This site asks a binder to cover hydrophobic side chains set among the charged arginines of a helix, while also satisfying the backbone of a neighboring strand. It belongs to UPF0102 protein DDY38_10335 from a Bacillota bacterium, and the binder is a nanobody, numbered sequentially rather than by an antibody scheme. Every structure and outcome here is computed, not measured.

Target sequence: MVAVPCTVAPSGVWSMNKQAVGKKGEEFAMATARAEGYQVIEHNYRCPLGEIDLILQKGDIVVFAEVKTRRGDSFGEAWESVTESKQERIRRVAAWYVRERDLCQCTFRFDVFSIHIERQPCQYRWFKDAF

Starting nanobody, the first working design: QVQLVESGGGLVQAGGSLRLSCAASGSVSGILMMGWYRQAPGKQRELVAAIYIGGVPEYADSVKGRFTISRDNAKNTVYLQMNSLKPGDTAVYYCNLLQLPNRIILDYWGQGTQVTVSS

Computed backbone of the complex, before any changes:
Amino acid sequence: MVAVPCTVAPSGVWSMNKQAVGKKGEEFAMATARAEGYQVIEHNYRCPLGEIDLILQKGDIVVFAEVKTRRGDSFGEAWESVTESKQERIRRVAAWYVRERDLCQCTFRFDVFSIHIERQPCQYRWFKDAF
Amino acid sequence: QVQLVESGGGLVQAGGSLRLSCAASGSVSGILMMGWYRQAPGKQRELVAAIYIGGVPEYADSVKGRFTISRDNAKNTVYLQMNSLKPGDTAVYYCNLLQLPNRIILDYWGQGTQVTVSS
């Protein structure tokens, strides 16, 4: 995967709270997905069964993606993975979404974006078929 | 392939109870949801109740408190206990199963079972 340059962040003090850091990571993930030809069809999708950070589409492939954003942390498989409980929740949201939008018979994929937002250049990994 | 077999429909007086069963057989791995929809004459098919992976139930507002969905995972069977039945519950009830055995979601429907609630 070729690294995609980060959106230029304001220079100076990084005083963003957790919510602001997560939003910035999600914006980066969306830009990265668009650069690879994916359409972002949902951002922060919520339903009675839970929520998912991103839903993407490219042709007949529909992707349910979790975005993990970290400040200063190293990449590592242990903290970049999605727990079994979270995987189950994401699969429930996918089932709800598929029914709501009549997307049965599409190909479905579950991805993880792992993003270090405060590094220069911005570091990321896009784990396709993560779970 | 998955085959769904519904049972338990019939005629019942208002205020009465019925229990529907839907057994899934065949290649039953990767079940995301099993549930019940209903369709009355001249109306659109509507969700009644569903149980999702992890045991999370969902109910239509019109049946909350009166209907209970449950699943026996060992038998791949879903049940709908319908209490305090009203004439407005009269419909054909269809079992529905969503499955993700690989990367494709498959959508299965039963043949339907008639529930008739008389006053």

## Positions 52, 103 and 105

What happens with phenylalanine in place of Tyr52, aspartate in place of Arg103 and tyrosine in place of Ile105 in the binder?

Tyr52 in CDR2 touches target Leu49, Arg92 and Ala95. In CDR3, Arg103 pairs with target Asp129, and Ile105 rests on target Val98 and Phe108. The candidate is computed to be unfavorable, with no reliable placement. Charge repulsion from Asp129 may contribute, but no edit is isolated.

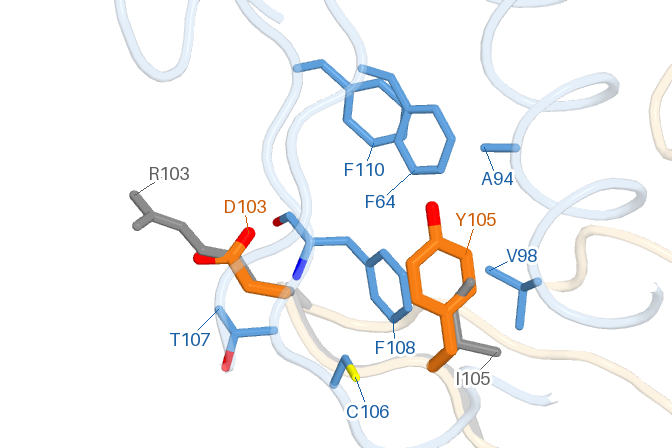
Binder Tyr105 and Asp103 overlaid on the earlier pose near target Val98, Thr107 and Phe108, with old side chains gray, new ones orange and target residues blue. Only one of the repeated predictions is pictured each time, with dashes for its possible hydrogen bonds; some don't hold up in repeat predictions, and the text doesn't count them.

## Position 98

How does tryptophan in place of Leu98 fare?

This CDR3 leucine only grazes target Ala95, Arg99 and Cys104. The edit is computed to be unfavorable. No clear complex emerges, so these surroundings may not accommodate the ring.

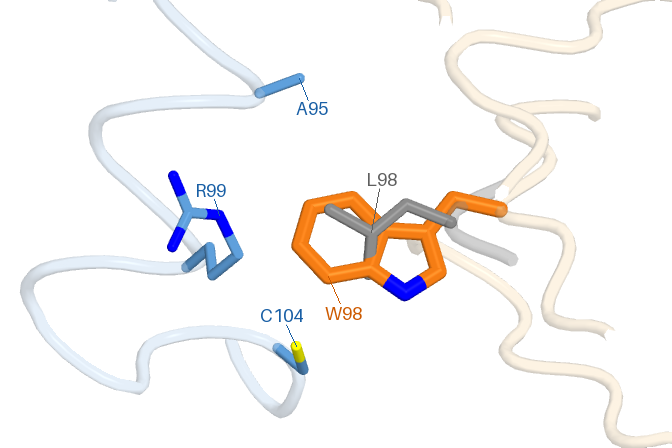
Tryptophan in place of Leu98, beside target Ala95, Arg99 and Cys104.

## Position 103

What about phenylalanine in place of Arg103?

Besides its salt bridge, the arginine lies against target Thr107 and shares a backbone hydrogen bond with target Phe108. This candidate is computed to be unfavorable. Its placement is uncertain; perhaps a rigid ring hinders backbone pairing.

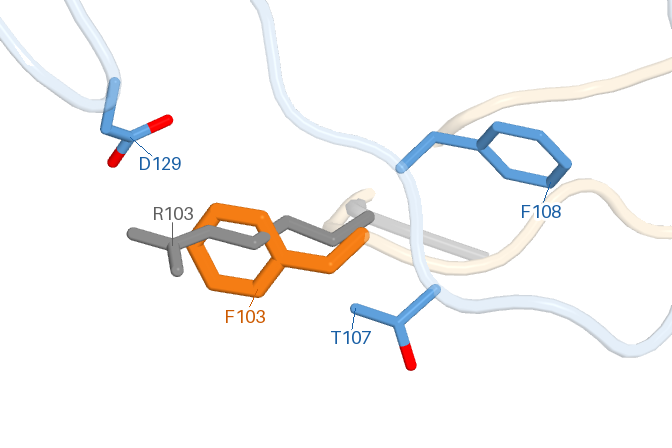
Phenylalanine in place of Arg103, near target Thr107, Phe108 and Asp129.

## Position 100

What does valine in place of Leu100 do?

The CDR3 leucine leans on target Phe110. Shortening it is computed to be unfavorable. No dependable contacts emerge, but valine may fall short of that ring.

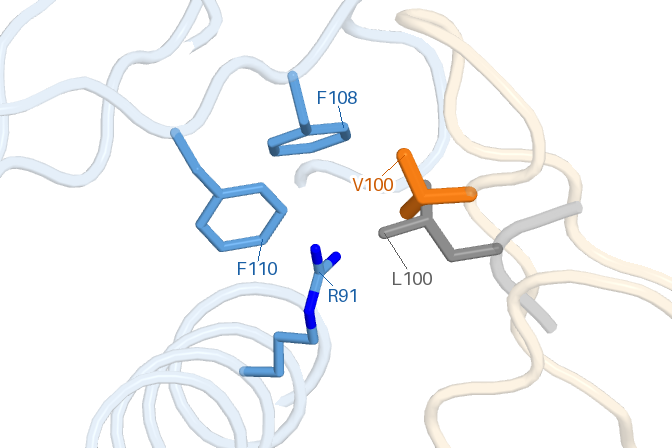
Valine in place of Leu100, near target Arg91, Phe108 and Phe110.

## Position 52

How does isoleucine in place of Tyr52 compare?

The tyrosine spans target Leu49, Arg92 and Ala95. Its replacement is computed to be unfavorable, leaving the docking unresolved. A branched side chain probably covers this surface less well than a ring.

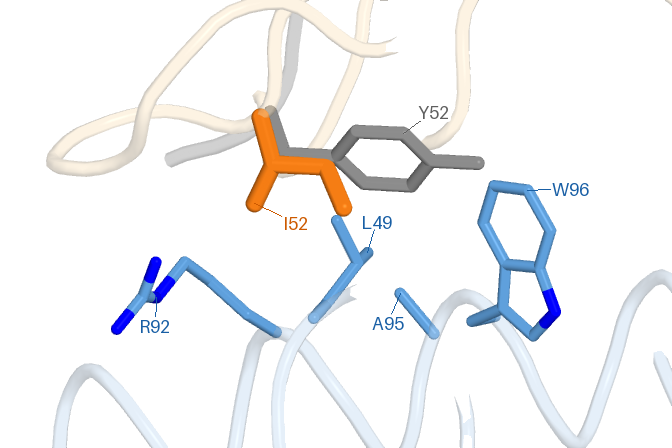
Isoleucine in place of Tyr52, near target Leu49, Arg92, Ala95 and Trp96.

## Position 103 again

What follows from glycine in place of Arg103?

The arginine's side chain meets target Thr107 and Asp129. The edit is computed to be favorable and enters the working design. Glycine gives up both contacts but keeps the backbone bond to target Phe108. Target Arg99 changes partners, trading binder Asn96 and Asp107 for a hydrogen bond with Tyr52, a salt bridge with Glu58 and packing with Leu47. Given the phenylalanine result, small size or flexibility probably matters more than removing the charge.

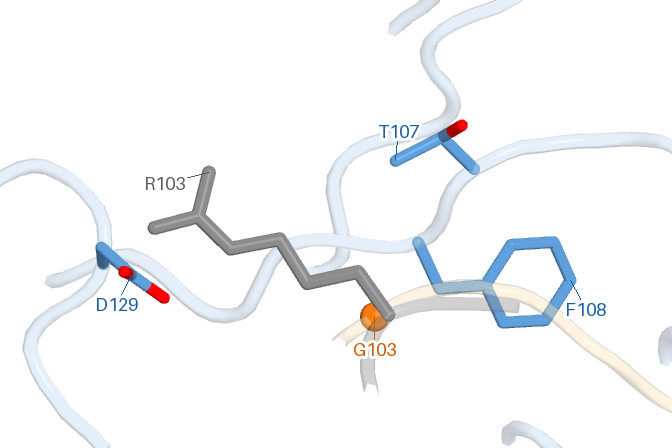
Glycine in place of Arg103, near target Thr107, Phe108 and Asp129.

## Position 33

What is the effect of leucine in place of Met33?

This CDR1 methionine just brushes target Arg99. The swap is computed to be strongly unfavorable, with no settled arrangement. So slight a contact does not explain so large an effect.

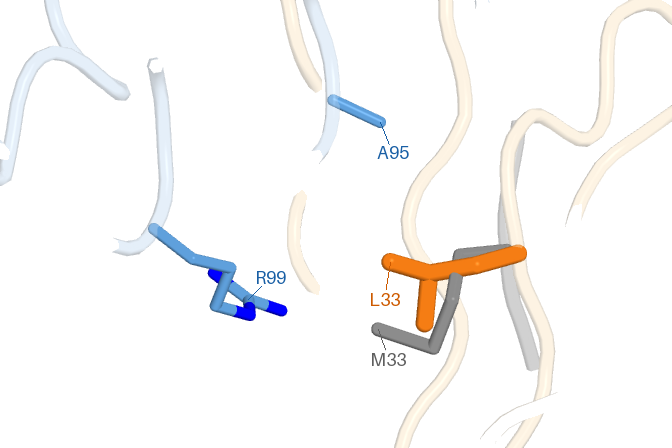
Leucine in place of Met33, near target Ala95 and Arg99.

## Position 98 again

How does tryptophan in place of Leu98 fare alongside binder Gly103?

The leucine now rests on target Ala95. Again the edit is computed to be unfavorable and the pose is doubtful, suggesting that glycine alone does not make the ring fit.

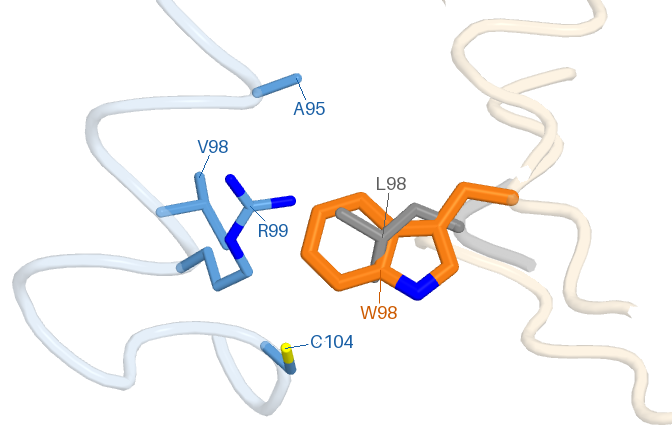
Tryptophan in place of Leu98, near target Ala95, Val98, Arg99 and Cys104.

## Position 29

What about phenylalanine in place of Ser29?

This CDR1 serine has no lasting target contact. The candidate is computed to be strongly unfavorable and cannot be placed reliably. Contacts offer no explanation, though the ring might distort the loop.

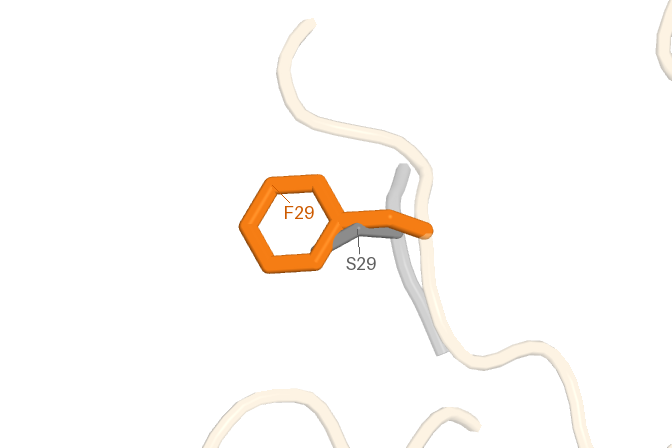
Phenylalanine in place of Ser29, with no target residue close enough to draw.

## Position 102

What does arginine in place of Asn102 bring?

The CDR3 asparagine makes no consistent contact with the target. The edit is computed to be unfavorable. The complex becomes uncertain, for reasons the contacts do not reveal.

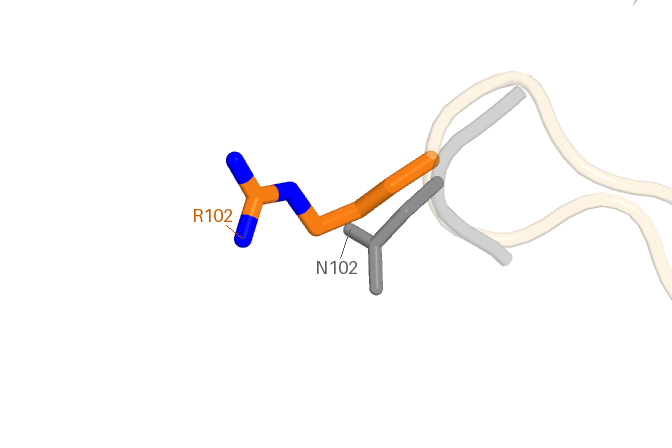
Arginine in place of Asn102, with no target residue nearby.

## Position 33 again

How does glutamate in place of Met33 perform?

The methionine lightly touches target Arg99. Glutamate is computed to be strongly unfavorable and yields no trustworthy pose. Since leucine alone also fares badly, methionine may support local packing in this design.

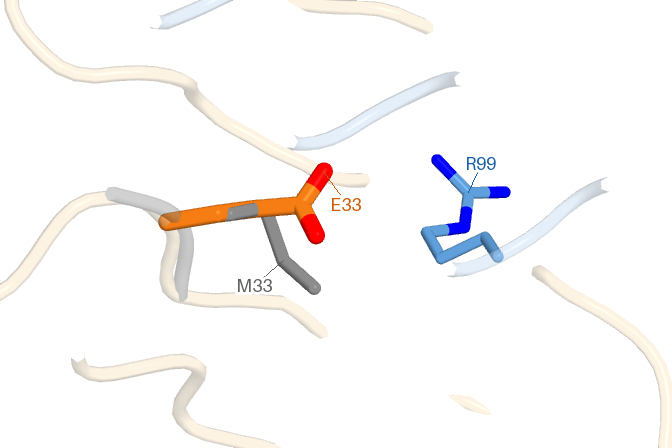
Glutamate in place of Met33, overlaid on the earlier pose beside target Arg99.

## Position 56

What happens with glutamine in place of Val56?

The CDR2 valine sits against target Arg92. This candidate is computed to be strongly unfavorable, its docking unclear. The arginine's hydrocarbon stem may prefer a less polar neighbor.

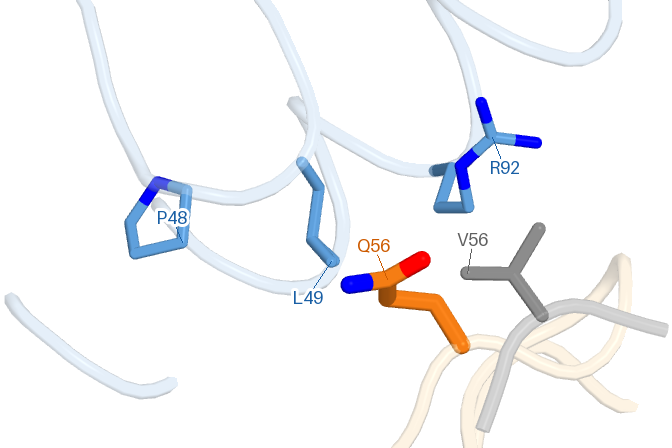
Glutamine in place of Val56, near target Pro48, Leu49 and Arg92.

## Positions 52, 53 and 105

What comes of isoleucine in place of Tyr52, valine in place of Ile53 and glutamine in place of Ile105?

Tyr52 covers the helix and bonds to target Arg99, while Ile53 touches target Arg91 and Arg92. Ile105 contacts target Val98, Cys104 and Phe108, and the backbone of Cys106. The combination is computed to be strongly unfavorable, without a credible placement. Lost hydrophobic coverage is plausible, though each edit's share is unknown.

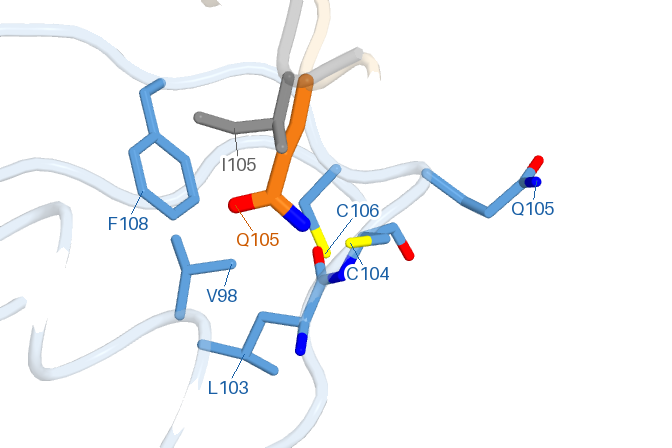
Glutamine in place of Ile105, overlaid on the earlier pose near target Val98, Cys104 and Phe108.

## Positions 33, 55 and 98

What comes of leucine in place of Met33, aspartate in place of Gly55 and tryptophan in place of Leu98?

Met33 grazes target Arg99, Gly55 in CDR2 has no regular partner, and Leu98 touches target Ala95. The combination is computed to be strongly favorable, and all three edits join the working design. Binder Trp98 lies against target Val98, Arg99 and Cys104, Leu33 brushes target Ala95 and Arg99, and Asp55 makes no steady contact. Binder Tyr52 gains target Trp96, while Tyr37 loses its hydrogen bond to target Arg99.

The leucine and tryptophan are each unfavorable alone, so they may accommodate one another, or aspartate may complement the positive helix from a distance. No single edit can take the credit.

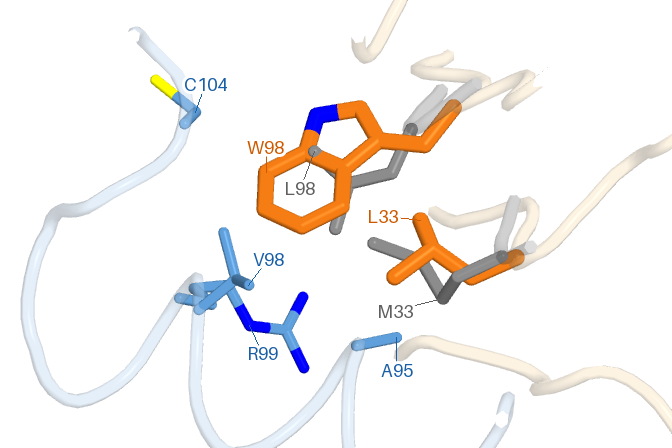
Tryptophan in place of Leu98 and leucine in place of Met33, near target Ala95, Val98, Arg99 and Cys104.

## Position 101

What does arginine in place of Pro101 do?

This CDR3 proline has no stable target contact. The edit is computed to be favorable and is carried forward. Arginine finds no steady partner either, but binder Leu32 gains target Arg91 and binder Ile105 leaves target Cys104. Releasing proline's backbone constraint may let the loop settle differently.

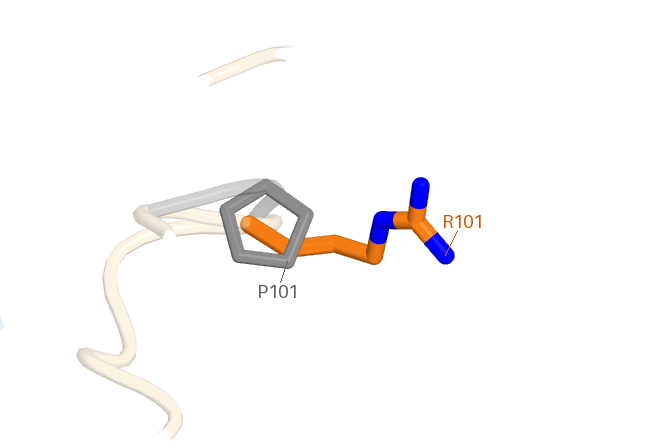
Arginine in place of Pro101, with no target residue nearby.

## Position 56 again

How does tyrosine in place of Val56 compare?

The valine still touches target Arg92. The edit is computed to be roughly neutral, so the working design keeps valine. Tyrosine reaches target Leu49 as well as Arg92, but binder Leu32 leaves target Arg91 and binder Ile53 loses its backbone hydrogen bond to Arg92. Gains and losses may cancel.

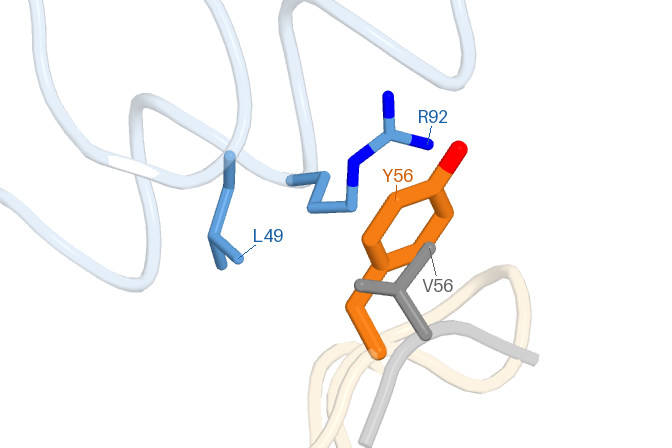
Tyrosine in place of Val56, near target Leu49 and Arg92.

## What does this target want from a binder?

The best design carries Leu33, Asp55, Trp98, Arg101 and Gly103. It is computed to be far more favorable than the start, with a confidently predicted interface.

Its sequence: QVQLVESGGGLVQAGGSLRLSCAASGSVSGILLMGWYRQAPGKQRELVAAIYIGDVPEYADSVKGRFTISRDNAKNTVYLQMNSLKPGDTAVYYCNLWQLRNGIILDYWGQGTQVTVSS

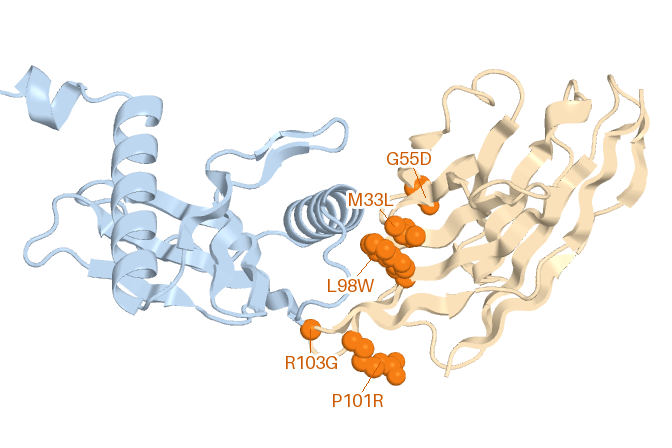
The final complex, with the target pale blue, the binder pale orange and side chains that differ from the start as orange spheres.

Along the helix, the predictions favor hydrophobic cover from binder Leu32, Ile53 and valine or tyrosine at 56, with Tyr52 and Glu58 answering target Arg99 through a hydrogen bond and a salt bridge. At the strand, they favor binder Leu100 and Ile105 against target Phe110 and Phe108, and glycine at 103 for backbone pairing. Nearby, arginine is preferred to proline at 101.

Binder Trp98 is favored only in the candidate that also carries Leu33 and Asp55. The predictions argue against lone edits at binder positions 33 and 98, isoleucine at 52, glutamine at 56, valine at 100 and phenylalanine at 103. Even positions without steady contacts, such as 29 and 102, are not free to take any side chain.